# Designing a minibinder against a peptidase M15A protein

The target is the Peptidase M15A C-terminal domain-containing protein.

Target sequence: MLNKYFKRKEFACRCGCGTSTVDAELLQVVTDVREHFGVPVVITSGHRCSNHNRRVGGAASSMHMTGKAADIKVSGVLPSTVATYLEEKYPSQYGIGRYNSFTHIDVRDGKARWRG

Starting binder sequence: MSAKEMKRELKRKLRQIARLIKQLRKTDDARESRRLFRELDGVVAEAQQLAFRLGDPKFEKKVDKAMEIMLDLLDRVYALEERERRRRRRASQ

Modelled complex:
Amino acid sequence: MLNKYFKRKEFACRCGCGTSTVDAELLQVVTDVREHFGVPVVITSGHRCSNHNRRVGGAASSMHMTGKAADIKVSGVLPSTVATYLEEKYPSQYGIGRYNSFTHIDVRDGKARWRG
Amino acid sequence: MSAKEMKRELKRKLRQIARLIKQLRKTDDARESRRLFRELDGVVAEAQQLAFRLGDPKFEKKVDKAMEIMLDLLDRVYALEERERRRRRRASQ
Repeated sequence: MLNKYFKRKEFACRCGCGTSTVDAELLQVVTDVREHFGVPVVITSGHRCSNHNRRVGGAASSMHMTGKAADIKVSGVLPSTVATYLEEKYPSQYGIGRYNSFTHIDVRDGKARWRG
Repeated sequence: MSAKEMKRELKRKLRQIARLIKQLRKTDDARESRRLFRELDGVVAEAQQLAFRLGDPKFEKKVDKAMEIMLDLLDRVYALEERERRRRRRASQ
């Protein structure tokens, strides 16, 4: 277990290579989400290894490749509610992307907000 | 809506998701890929709500699998958009 809520494998690259880089700051942010809502947080997309990123045509600078990004959903909670919480808690930090079925969070230097 | 009606509607949305995934895999235009992704994301969100209300693990697994595929395709959308940006930079030089 990475901590009391998350196993490393939950962030593993979906290609099956077994790599599962998770930045400590990202882990803390998704842990804050888990504690705030009190229900399971699903890491729908976490780490993406270089081979998988290249194969799916992902950008070379993807925050998922360094374990600094996660696409998450929170059981029974709308993605918009998750995004609003993150924006309020981290008003001057991080990348937060609003999607209809999930919420993107990354621990970039700086601030980014978008609707995907 | 009854459980029977929700199940019928969810099956309809899963068929729609399958069609959108197929279209998105074929698209090589950045703008069209983003449009298709947004449509797909909206339908997946609706399917998630129905699967959650039904509480049937079989449907929840089908929607989760669809979402995994969708997120791989989002990576492709980003790549097509990056390729288009590179094309524009070269054209401006």

All structures and binding outcomes here are computer predictions, not measurements.

## Round 1: A45T

Binder A45, in helix 2, rests against target N100 and S101. What does A45T do?

Predicted affinity decreases sharply, so the starting design stays. Threonine hydrogen-bonds to both residues' backbones and helix 3 gains contacts, but binder V44, Q48 and F52 lose theirs. The branched side chain may tilt the binder.

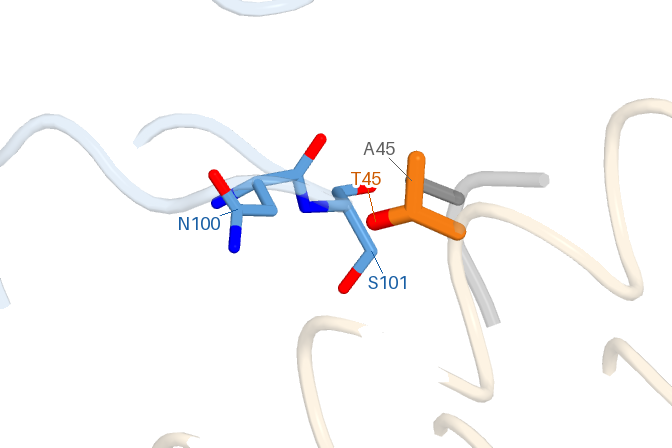
A45T beside target N100 and S101, with the old side chain gray, the new one orange and target residues blue. Throughout, dashed lines are the polar contacts of just the one model drawn; the text follows the consensus of the predictions, so the two can differ.

## Round 2: L71W

Binder L71, in helix 3, touches target T44 and F102. How does L71W fare?

It is strongly disfavored by the calculation. No reliable binding pose emerges, perhaps because tryptophan is too bulky here.

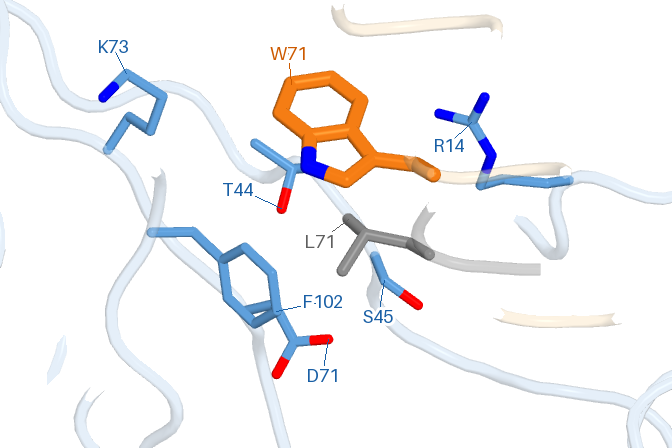
L71W among target R14, T44, D71 and F102.

## Round 3: D41H

Binder D41, in helix 2, lies against target Y99 and N100, and hydrogen-bonds to the N100 and S101 backbone and the S101 side chain. What follows from D41H?

The modelled interface deteriorates badly, leaving the binder's placement uncertain. Histidine probably cannot reproduce the carboxylate's hydrogen bonds.

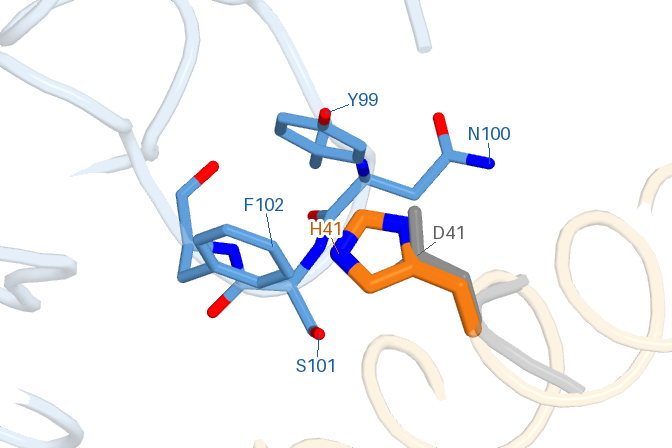
D41H overlaid on the earlier pose, near target Y99, N100 and S101.

## Round 4: Q48S

Binder Q48, in helix 2, contacts target S101. What happens with Q48S?

The variant is far inferior by the score and has no dependable pose. Serine may be too short, though that contact hardly explains so large an effect.

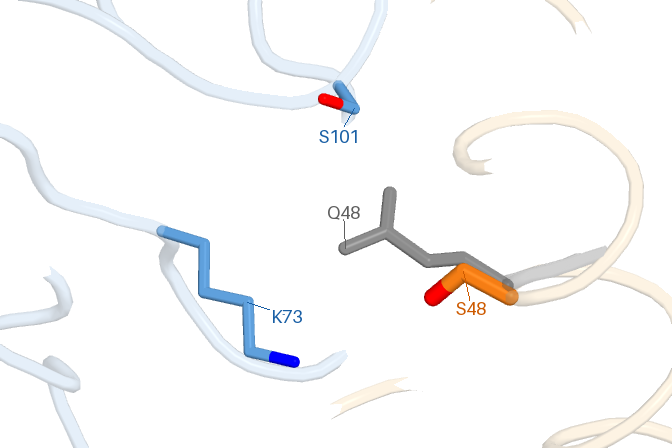
Q48S overlaid on the earlier pose, near target K73 and S101.

## Round 5: D41P

Binder D41 hydrogen-bonds to the target loop at N100 and S101. How does D41P compare?

Predicted affinity decreases steeply, and no clear docking position remains. Proline removes the carboxylate and probably distorts helix 2.

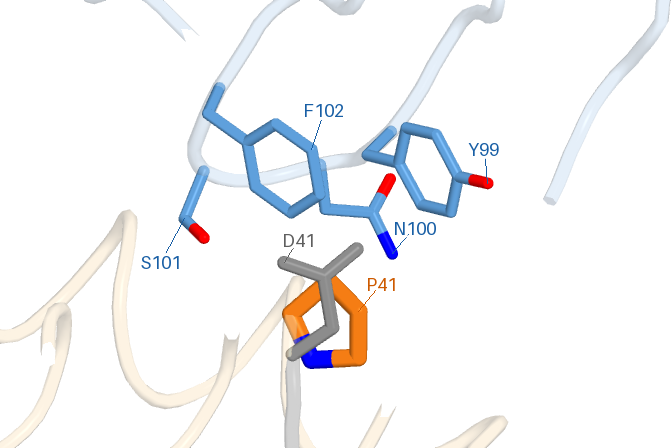
D41P overlaid on the earlier pose, near target N100 and S101.

## Round 6: D41L and E68K

Binder D41 engages target Y99 through S101, while binder E68, in helix 3, touches target R14. What do D41L and E68K do together?

The calculation heavily disfavors the pair and cannot place the binder reliably. Leucine's side chain cannot hydrogen-bond, and lysine may repel target R14; either could be responsible.

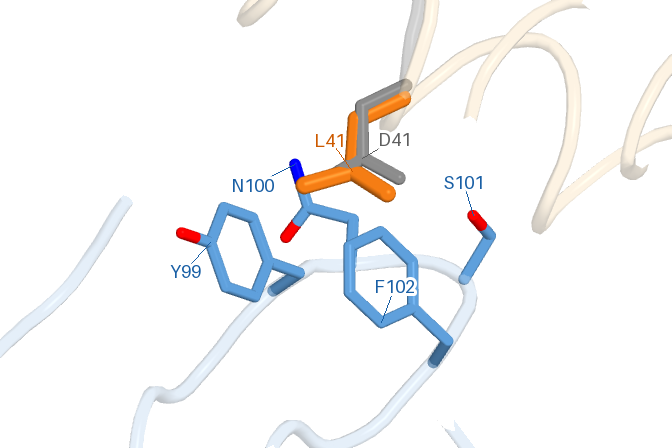
D41L overlaid on the earlier pose, near target Y99, N100 and S101.

## Round 7: L71F

Binder L71 sits against target T44 and F102. What is the effect of L71F?

The modelled interface deteriorates severely, with no settled pose. As with tryptophan, a large hydrophobic ring seems ill suited to this partly polar site.

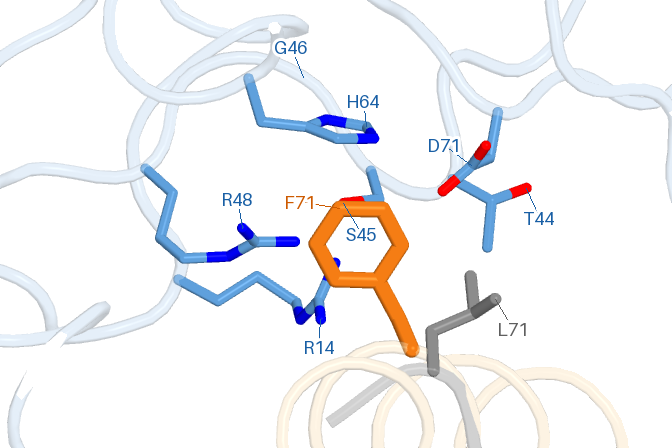
L71F among target R14, T44, S45 and D71.

## Round 8: M67E

Binder M67, in helix 3, lies across target T44, S101 and F102. How does M67E perform?

It is inferior by the score. Glutamate keeps target T44 and forms a salt bridge with K73, but loses S101 and F102. The charge pair apparently cannot replace methionine's packing.

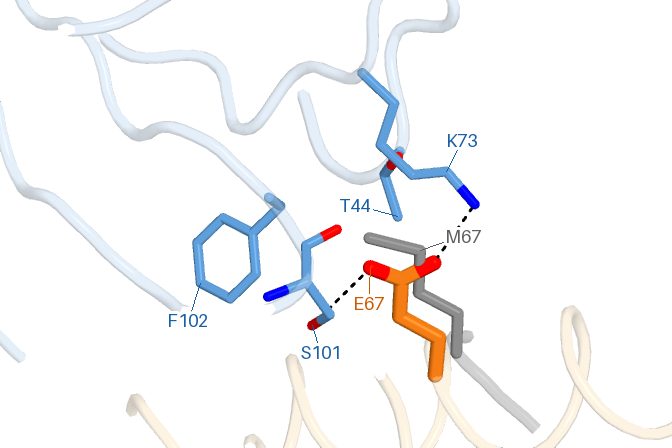
M67E with target T44, K73, S101 and F102.

## Round 9: D75W

Binder D75, in helix 3, forms a salt bridge with target R48 and touches V56. What does D75W bring?

Predicted affinity decreases greatly. The binder docks differently, with tryptophan against target Q28. Lost charge pairing, added bulk or both may dislodge it.

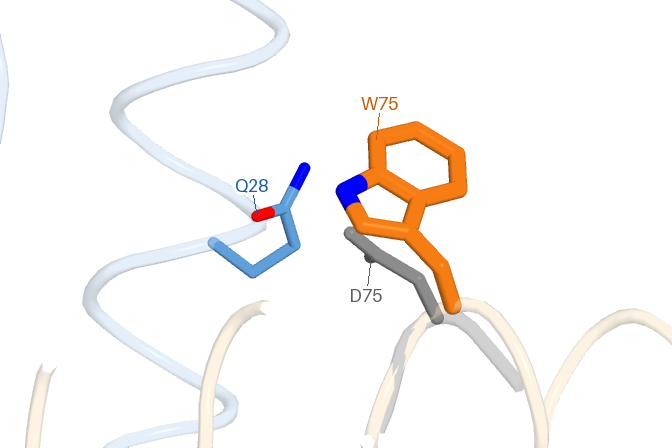
D75W near target Q28, with the old binder overlaid on the new pose.

## Round 10: D41Y

Binder D41 accepts hydrogen bonds from target N100 and S101. Where does D41Y lead?

The result is far inferior by the score, without a trustworthy pose. Every replacement tried suggests that this loop needs a compact carboxylate.

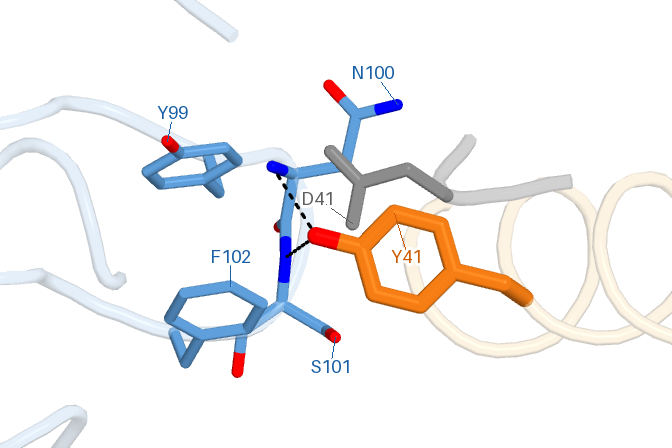
D41Y with target Y99, N100, S101 and F102.

## Round 11: G42I and E68D

Binder G42, in helix 2, grazes target N100, and binder E68 contacts target R14. How do G42I and E68D fare?

The pair is strongly disfavored, and the binding pose is unresolved. Isoleucine might crowd the target loop, or aspartate might weaken helix 3; their effects cannot be separated.

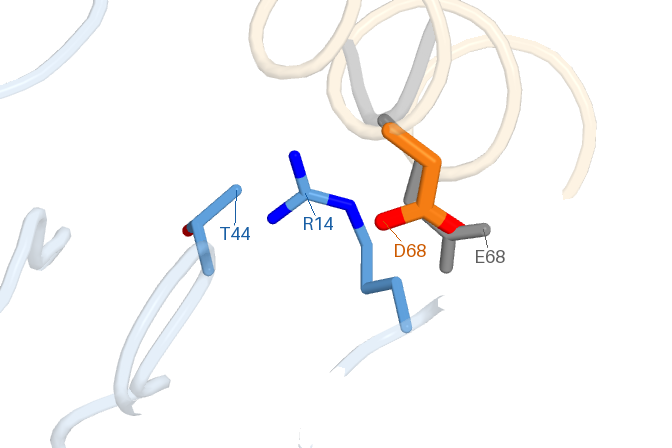
E68D overlaid on the earlier pose, near target R14 and T44.

## Round 12: F37R and D72P

Binder F37, in helix 2, leans on target Y99, and binder D72, in helix 3, forms a salt bridge with target R14. What comes of F37R with D72P?

The modelled interface deteriorates drastically, so the starting sequence is still the best design so far. The binder shifts, pairing its R37 with target E25, while its P72 makes no lasting contact. Lost aromatic packing, a lost salt bridge and a kinked helix could all contribute.

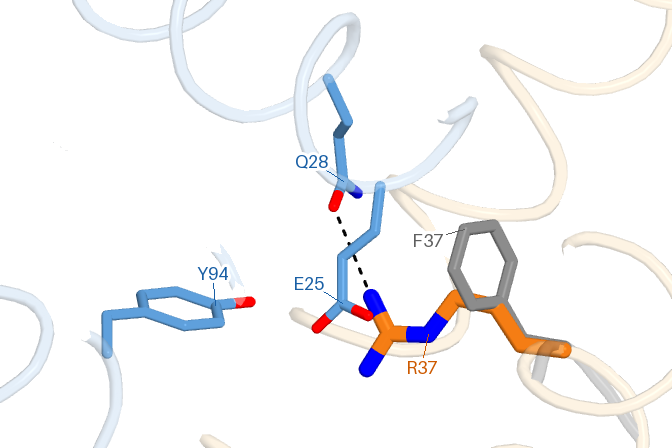
F37R near target E25, Q28 and Y94, with the old binder overlaid on the new pose.

## Round 13: F52E and L71H

Binder F52, in helix 2, touches target G76, and binder L71 contacts target T44 and F102. What do F52E and L71H do together?

Predicted affinity increases, and both mutations carry forward. Binder E52 forms a salt bridge with target K73, which gives up its bridge to binder D64 and now touches binder Q48. Binder H71 keeps leucine's contacts, adds target S45 and D71, and hydrogen-bonds to target T44 and D71.

A smaller, polar ring may satisfy groups that phenylalanine and tryptophan could not, but neither mutation is tested alone.

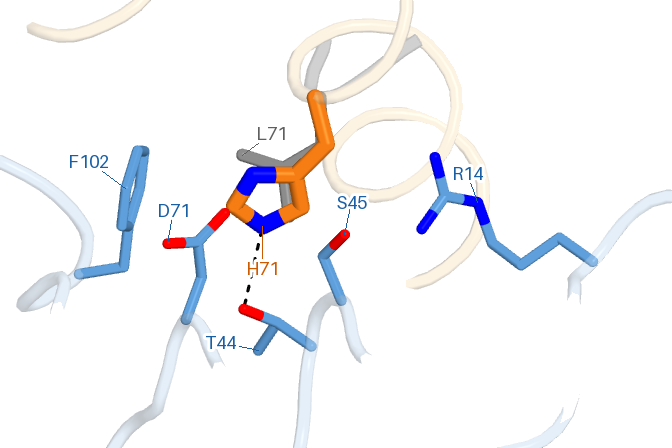
L71H among target R14, T44, S45, D71 and F102.

## Round 14: M70P

Binder M70, in helix 3, rests on target F102. How does M70P compare with the best design so far?

It is far inferior by the score, and no convincing complex forms. Proline probably disrupts the helix while removing a hydrophobic contact.

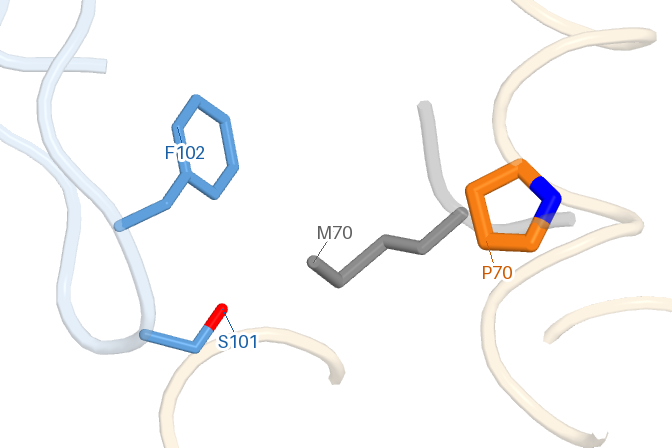
M70P overlaid on the earlier pose, near target S101 and F102.

## Round 15: V44K

Binder V44, in helix 2, sits against target S101. What does V44K do?

Predicted affinity decreases sharply, and the binder's position becomes uncertain. A long, charged side chain may not fit this close to the target loop.

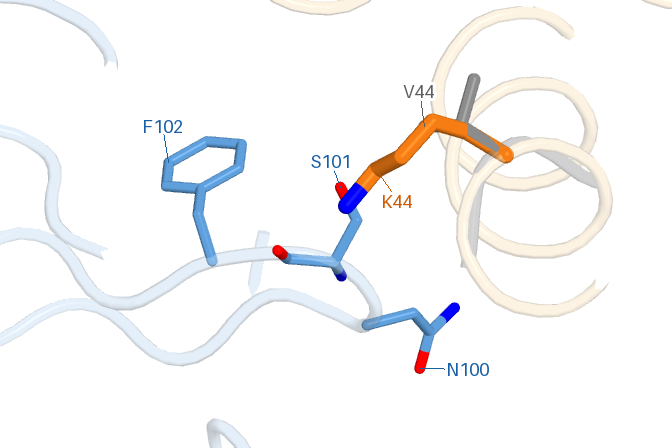
V44K overlaid on the earlier pose, near target N100, S101 and F102.

## Round 16: E68S

Binder E68 lies against target R14. What happens with E68S?

The calculation favors it, and it joins the best design so far. Serine only brushes target R14, while binder H71 gains contact with that arginine and binder D75 with target R48. A small, neutral residue may let helix 3 settle closer. The earlier lysine and aspartate came with other mutations, so they offer no clean comparison.

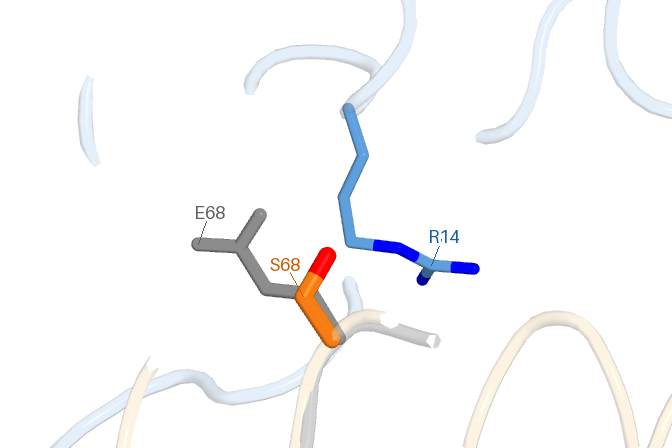
E68S beside target R14.

## Round 17: A79G

Binder A79, in helix 3, touches target G57. What follows from A79G?

The modelled interface improves, and the mutation is kept. Glycine just skims target G57, G58 and A59. Binder L74 now reaches target F102, binder D75 adds a salt bridge to target R14, and binder E82 meets target A59. Removing the methyl group plausibly allows a closer approach, outweighing glycine's usual cost to a helix.

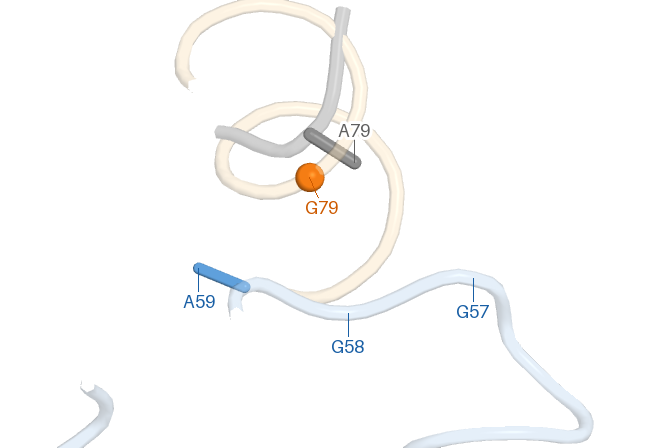
A79G beside target G57, G58 and A59.

## Round 18: L74F

Binder L74, in helix 3, nestles against target Y99 and F102. How does L74F fare?

Predicted affinity decreases, so leucine stays. Phenylalanine retains only target Y99, and binder Y78 loses a hydrogen bond to target W114. The rigid ring may disturb the neighboring packing.

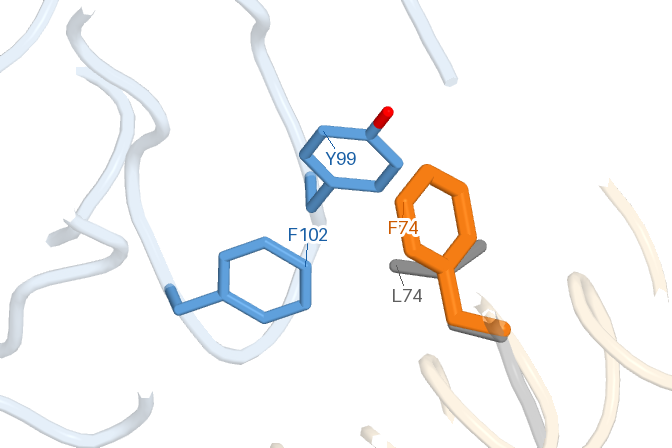
L74F with target Y99 and F102.

## Round 19: V44I

Binder V44 contacts target S101. What is the effect of V44I?

Predicted affinity is essentially unchanged, and valine is retained. Isoleucine makes only faint contact with target S101. Unlike lysine, a similar hydrophobic residue seems tolerated.

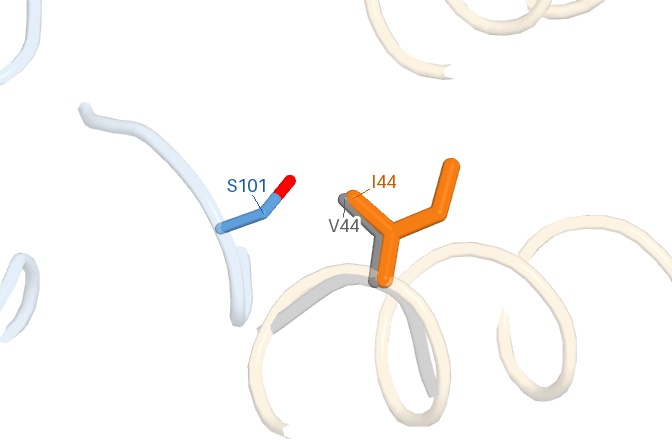
V44I beside target S101.

## The best design and what the target wants

The best design overall carries F52E, E68S, L71H and A79G. It is far superior to the start by the score, and its interface is predicted with confidence.

Final binder sequence: MSAKEMKRELKRKLRQIARLIKQLRKTDDARESRRLFRELDGVVAEAQQLAERLGDPKFEKKVDKAMSIMHDLLDRVYGLEERERRRRRRASQ

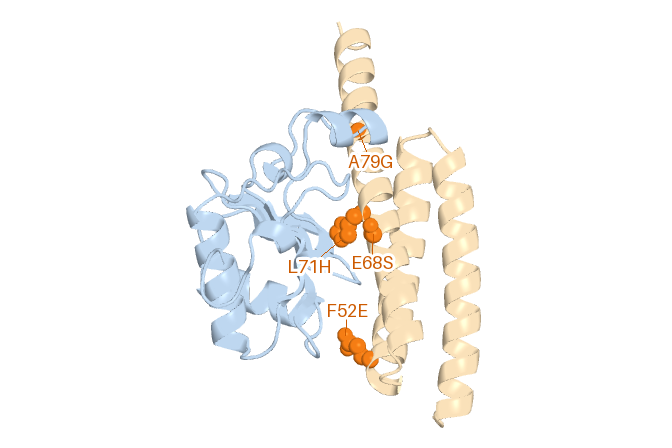
The final complex, with the target pale blue, the binder pale orange and side chains that differ from the start as orange spheres.

On binder helix 2, the predictions favor aspartate at 41, hydrogen-bonded to target N100 and S101. Around it they prefer valine or isoleucine at 44, alanine at 45 and glutamine at 48.

On helix 3, they favor flexible hydrophobic side chains, M67, M70 and L74, against target F102, while binder F37 and Y78 engage target Y99. Histidine at binder 71 supplies hydrogen bonds to target T44 and D71. It is favored together with binder E52, although the latter's salt bridge is absent from the final interface. The acidic binder residues D72 and D75 complement target R14 and R48, and small residues at binder 68 and 79 appear to make room for this fit.

The predictions argue against replacing binder D41, putting proline in either helix, introducing charge at binder 44 or 67, and placing large hydrophobic rings at binder 71, 74 or 75.